The target is a bacterial Uma2 family endonuclease.

Target sequence: MTQLIRLLDPFVRGHGLGEIFPGPIDILFGEGDYLEPDLVFVSAGDAHLVTDRGVEGPPDLIVEIVSPSTAARDRGLKRDRYRLFGVPEYWVVDPHASSVEVWHFADGADACQAFASEETLQWRPRPDGPALAIDVAELVGGR

Starting binder sequence: SDFDYLIRHYERNIRSLRIIRFLIRRLAALPNPSREERRKFNLYRAVYEYFRRAYGDEFMREYVR

In silico complex, binder last:
């Protein structure tokens, strides 16, 4: 968690891209269901979704940090619910496997890009905006 | 009360106070806030101040950022 904030927060603040909110934070689907992701990013254009109850609509990025006991859910039912709710980008950070899986749901429901610890993840919050190059080893190796 | 609810809600995870800080900034930027918007501004400032008094300025700067 701390490494996610450390890596992402300066970039989004420095470029005025939006806000990072660490969890647990309630994401309200509008049908009484709540999921509490480990981290969300809300773009400046979606700032109206943020209320004192949490995020009332699909944030621009959801990140889940998984354990062996939760990994199937985070890759299965949770992923499907985030996709159906309209979340455009979803990351599964697996410190045990030293990997990050990235879904861009506009590219297809089951399409994911997997990154090993020796690889670099490029994150572009806005299609026409700057990208952050993330060393996956730093992302999955944080204490 | 609204205050008591928010205190119980945010004591579960202090880092979520980034939400309250964000809401304070957004309300402060309004040129002509309504009575309800002014009420919420004062409420959120009171909530944030409660945690600042409880944990101290250094903790809040470092932990809530």
């Amino acid at each position: 968690m701390t490494q996610l904030i450390r890596l992402l927060d300066p970039f989004v603040r420095g470029h005025g891209l939006g806000e990072i909110f660490p969890g647990p934070i309630d994401i309200l689907f509008g049908e009484g269901d709540y999921l509490e992701p480990d981290l969300v990013f809300v773009s400046a254009g979606d700032a109206h979704l943020v209320t004192d109850r949490g995020v009332e609509g699909p944030p621009d990025l959801i990140v889940e940090i998984v354990s062996p006991s939760t990994a199937a859910r985070d890759r299965g039912l949770k992923r499907d619910r985030y996709r159906l709710f309209g979340v455009p980008e979803y990351w599964v950070v697996d410190p045990h496997a030293s990997s990050v899986e990235v879904w861009h749901f506009a590219d297809g429901a089951d399409a994911c890009q997997a990154f090993a610890s020796e690889e670099t993840l490029q994150w572009r919050p806005r299609p026409d905006g700057p990208a952050l190059a993330i060393d996956v080893a730093e992302l999955v190796g944080g204490r | 009360s609204d205050f008591d609810y928010l205190i119980r809600h945010y004591e579960r995870n202090i880092r979520s106070l980034r939400i309250i800080r964000f809401l304070i900034r957004r309300l402060a930027a309004l040129p002509n806030p309504s009575r309800e918007e002014r009420r919420k501004f004062n409420l959120y400032r009171a909530v944030y101040e409660y945690f600042r008094r409880a944990y101290g300025d250094e903790f809040m700067r470092e932990y809530v950022r």

Every structure here is a model, and every rise, fall or lack of change in affinity is a computed estimate rather than a measurement.

Q: What does R18Y, in the binder's second helix, do to the starting design?

A: Predicted affinity holds about level, so the starting design remains the running best. The arginine forms a salt bridge with target D9, hydrogen-bonds to the backbone of I20 and rests against P22, but lies near the like-charged R13. Tyrosine keeps only the P22 contact. Relief from repulsion, and a new salt bridge between binder R12 and target D26, may offset the losses.

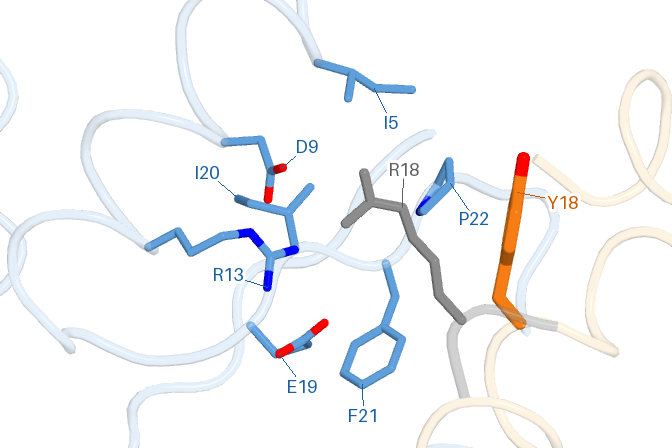
R18Y beside target D9, R13, I20 and P22, with the old side chain gray, the new one orange and target residues blue. Here and below, any dashes link polar atoms that lie close in one sampled model; the text counts only contacts that most of the models share.

Q: How does the charge reversal R12E, in the first helix, fare?

A: Predicted affinity falls sharply, and the change is dropped. Binder R12 forms a salt bridge with target E36, and glutamate would put two negative charges together. That clash is a plausible cause, though the mutant has no reliable pose in which to check it.

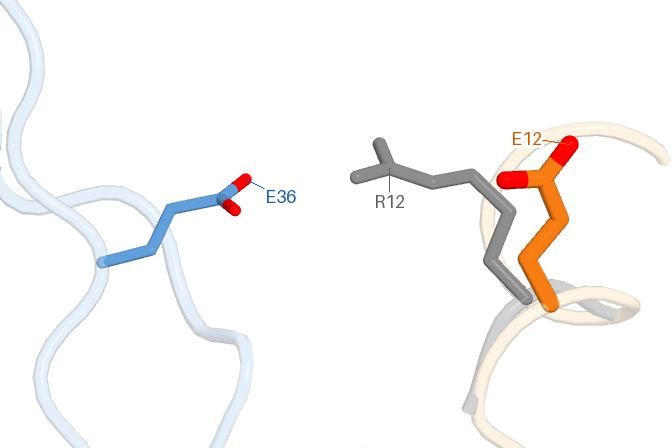
R12E near target E36, with the mutant laid onto the earlier design's pose.

Q: What happens with R21Y, in the second helix?

A: There is a large fall in predicted affinity, and the starting design stays. Binder R21 sits near target R13, so removing its positive charge might seem helpful. Yet the mutant cannot be placed on the target with confidence, and the contacts do not say why.

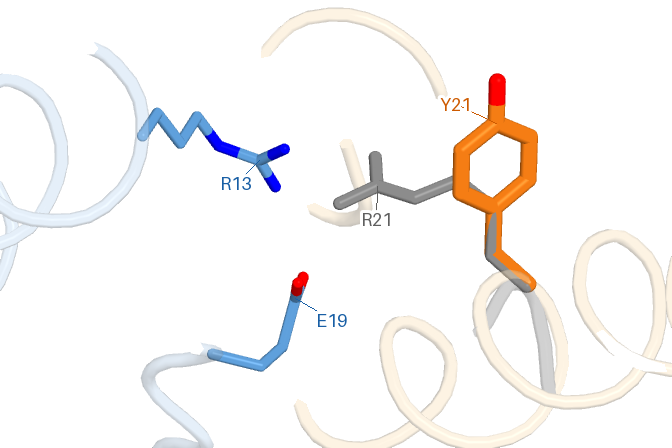
R21Y near target R13 and E19, with the mutant laid onto the earlier design's pose.

Q: What comes of a larger ring in the first helix, Y10W?

A: Predicted affinity barely moves, and the change is not kept. Tryptophan preserves the tyrosine's hydrogen bond to the backbone of target D52 and also leans on that residue. Elsewhere, binder S16 gains a hydrogen bond to the target's P22 backbone and binder I19 reaches target V50, with no net benefit.

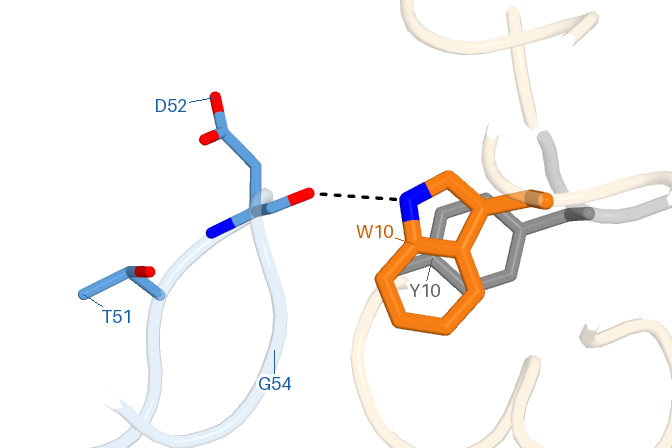
Y10W beside target T51, D52 and G54.

Q: How does Y5R, early in the first helix, compare?

A: Predicted affinity rises, and this mutant becomes the running best. The tyrosine has no lasting contact with the target, whereas the long, positive arginine forms a salt bridge with target D52, the likely source of the gain. Binder I19 also picks up target V50, while binder S16 loses its hydrogen bond to the target's P24 backbone.

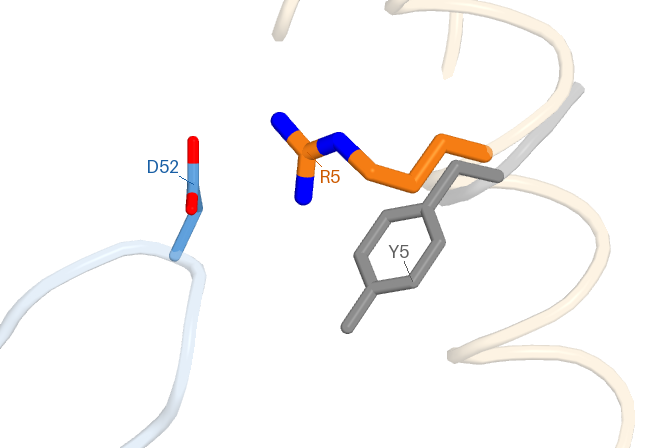
Y5R beside target D52.

Q: What does R21Y do with Y5R in place?

A: This time predicted affinity rises, making Y5R+R21Y the running best. In this background neither arginine nor tyrosine at binder position 21 touches the target consistently, so the contacts leave the gain unexplained. The same change has now had opposite effects in designs one residue apart, a warning against carrying a verdict between backgrounds.

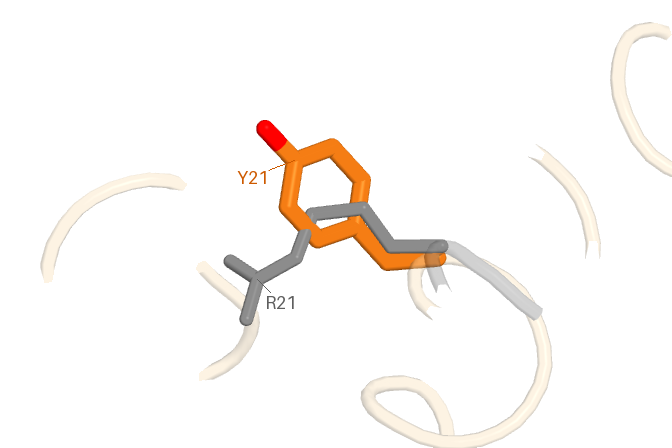
R21Y, with no target residue close enough to draw.

Q: What is the effect of L23K, in the second helix?

A: Predicted affinity falls steeply, and the leucine stays. It nestles against target V50, T51 and D52, whereas lysine holds only V50, adding a hydrogen bond to its backbone. Binder R26 also loses its bond to the target's A47 backbone. A branched, nonpolar side chain probably fills this spot better than a flexible, charged one, even with an aspartate nearby.

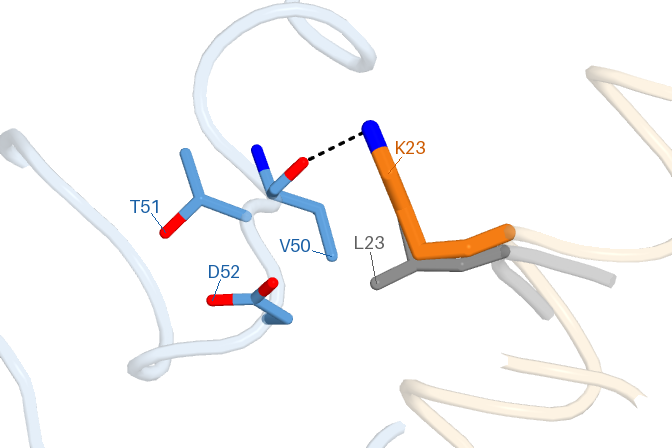
L23K beside target V50, T51 and D52.

Q: How does H9Y, in the first helix, turn out?

A: Predicted affinity falls, so the change is set aside. The histidine only grazes target D26, D52 and R53. Tyrosine lies against target I5, D9, I20 and P22 and hydrogen-bonds to the I20 backbone, but with the binder docked differently. Richer contacts for one residue apparently do not repay leaving the earlier arrangement.

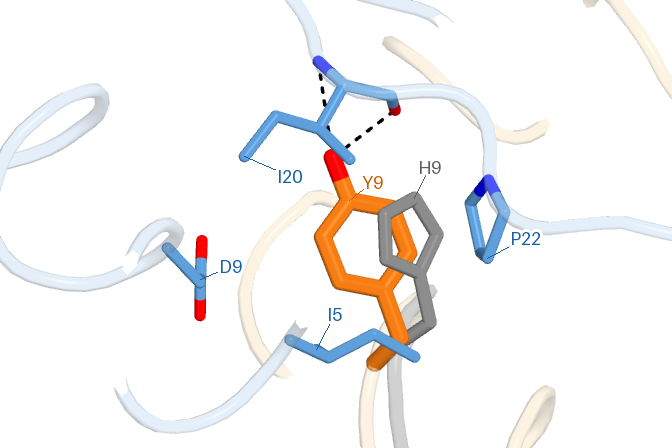
H9Y with target I5, D9, I20 and P22, the old binder laid onto the new pose.

Q: What follows from I19Y, in the second helix?

A: The mutant suffers a large fall in predicted affinity and is discarded. Binder I19 sits among target F21, I25, V50 and G54, a nonpolar patch well matched to isoleucine. Tyrosine may be too long, or its hydroxyl too polar, but the model finds no dependable pose to confirm either idea.

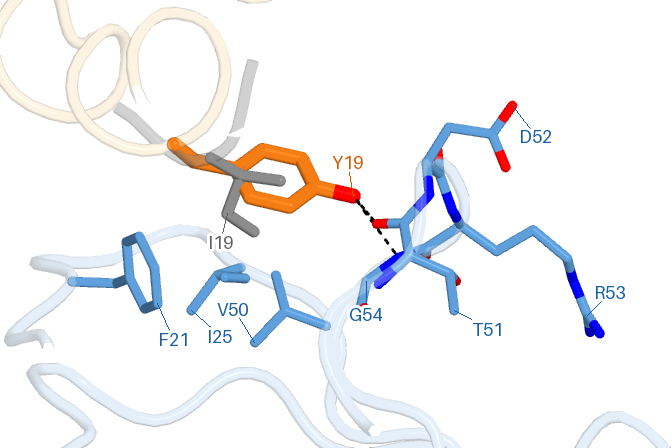
I19Y among target F21, I25, V50 and G54.

Q: What does Y10W do on top of Y5R+R21Y?

A: Here predicted affinity falls, and the tyrosine is retained. Its hydrogen bond to the backbone of target D52 disappears, and tryptophan merely brushes that residue. Since the same change is neutral when the bond survives, the bond seems to matter more than ring size.

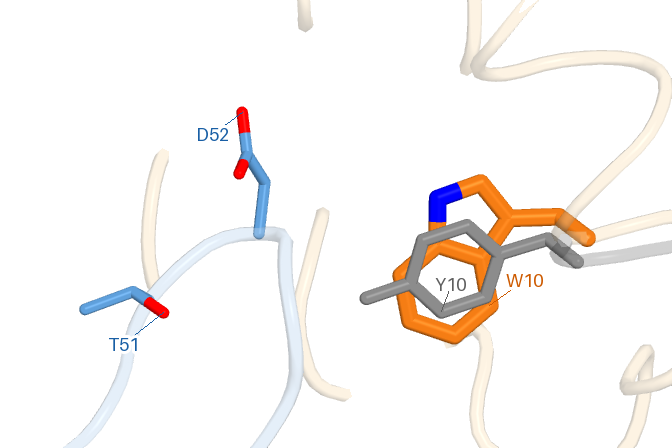
Y10W beside target T51 and D52.

Q: Where does L6F, in the first helix, lead?

A: To a sharp fall in predicted affinity, leaving the running best as it is. Binder L6 rests on target D52, while phenylalanine meets target P22, G23 and P24 in a different binding pose. The rigid ring may not fit where the leucine does.

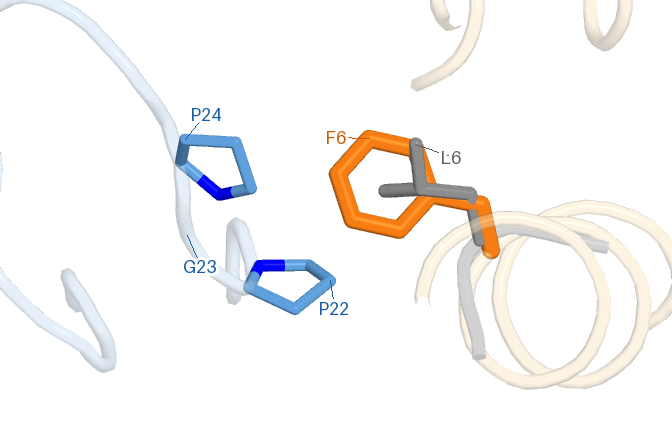
L6F with target P22, G23 and P24, the old binder laid onto the new pose.

Q: How does S16V, in the second helix, perform?

A: Predicted affinity falls a long way, and the serine stays. It touches target P22 and P24 only lightly, and valine gains a contact with target I25, so the contacts alone do not explain the loss. Valine's branched shape may crowd the target's loop or sit poorly in the binder's helix.

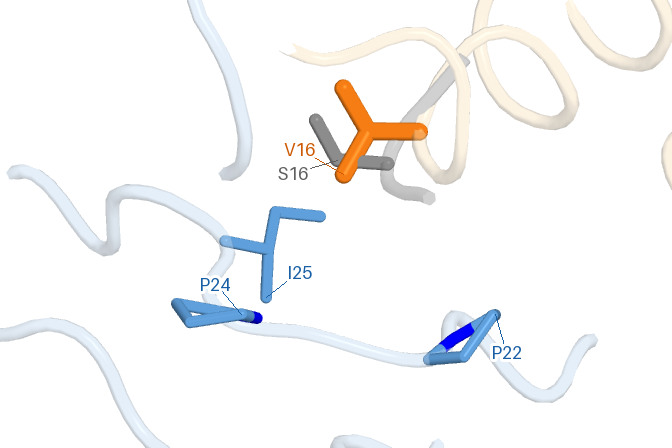
S16V beside target P22, P24 and I25.

Q: What does the neutral, polar change R18Q bring?

A: A fall in predicted affinity, so it is not carried forward. Glutamine touches target P22 and hydrogen-bonds to its backbone, but gives up the arginine's salt bridge to D9, its bond to the I20 backbone and its contact with F21. Escaping target R13 seems insufficient compensation. Tyrosine loses the same bridge without penalty in the starting design, so charge may be only part of the story.

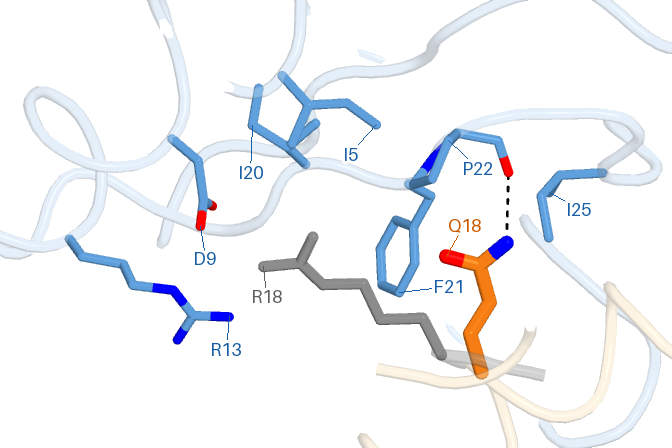
R18Q with target D9, R13, I20, F21 and P22.

Q: What about E11G, in the first helix?

A: Predicted affinity rises, and Y5R+E11G+R21Y takes over as the running best. Neither glutamate nor glycine makes a persistent contact with the target, so the interface offers no direct explanation. Removing a negative charge or loosening the helix could act indirectly, but both ideas are conjecture.

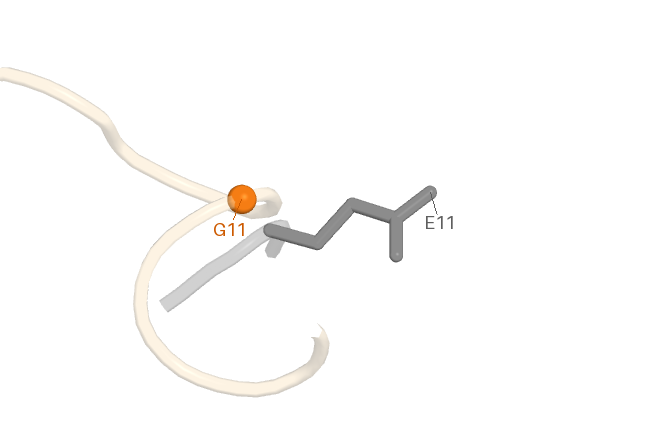
E11G, with no target residue close enough to draw.

Q: How does R18Q fare alongside E11G?

A: Predicted affinity falls again, and the arginine remains. Glutamine now keeps the hydrogen bond to the target's I20 backbone and the contact with F21, but lacks the salt bridge to D9. Binder R65 pairs with target D9 instead, losing its backbone hydrogen bond to target R13. That exchange appears not to replace what arginine supplies at position 18.

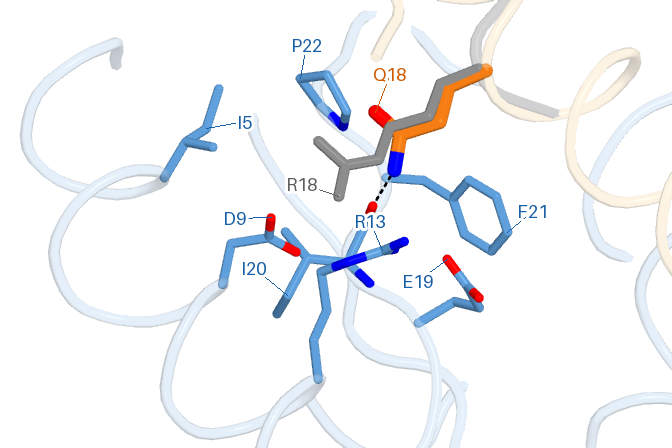
R18Q with target D9, R13, I20 and F21.

Q: What does the charge reversal R26E, in the second helix, do?

A: Predicted affinity falls heavily, and the change is dropped. Binder R26 hydrogen-bonds to the backbone of target A47 and V50, while glutamate holds on to nothing and the binder shifts. Arginine can donate hydrogen bonds to backbone carbonyls and glutamate cannot, which probably costs the binder an anchor.

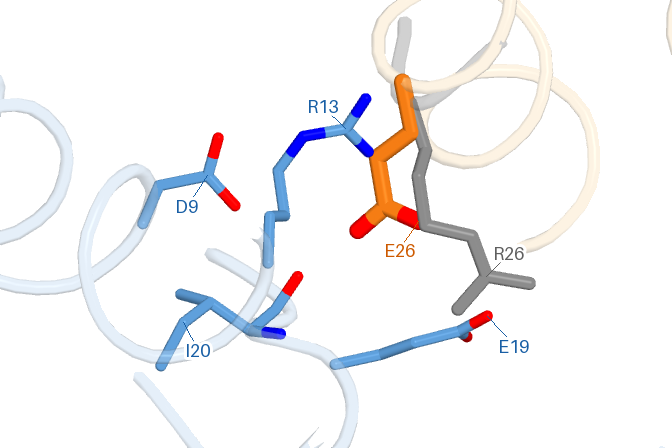
R26E with target D9, R13, E19 and I20, the old binder laid onto the new pose.

The best design overall is Y5R+E11G+R21Y, with a confidently modelled interface and a predicted affinity far above that of the starting design.

Its sequence: SDFDRLIRHYGRNIRSLRIIYFLIRRLAALPNPSREERRKFNLYRAVYEYFRRAYGDEFMREYVR

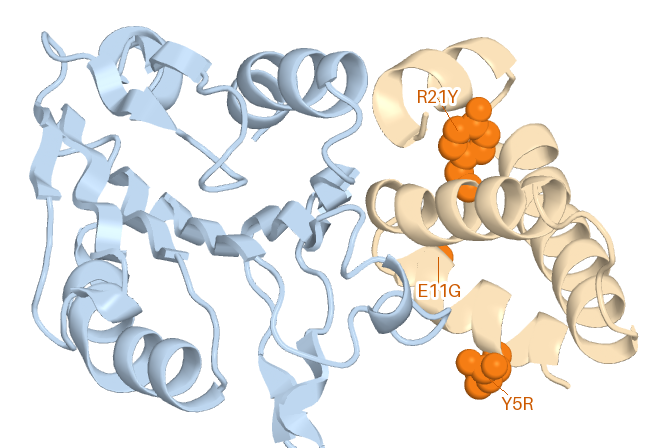
The whole final complex, with the target pale blue, the binder pale orange and the side chains that differ from the start as orange spheres.

What this target wants, as far as the predictions go, is nonpolar packing ringed by well-placed polar partners. At the center they favor aliphatic side chains: binder I19 against target F21, I25, V50 and G54, and binder L23 against V50, T51 and D52. Binder F22 adds packing on target E19, F21 and V50, though it is untested. Around target D52 they favor arginine at binder position 5 for a salt bridge, leucine at 6 for packing and tyrosine at 10 for a backbone hydrogen bond, joined by the untested Y44.

Toward the edges, the predictions favor arginine at binder position 26 for the target's A47 and V50 backbone, and arginine over glutamine at 18, facing target D9. The untested binder R25 pairs with target E19. Glycine at binder position 11 and tyrosine at 21 help without steady contacts, the latter only once Y5R is present. The changes to avoid are glutamate at binder positions 12 and 26, lysine at 23, valine in place of the small serine at 16, and larger aromatic rings at 6, 9, 10 and 19.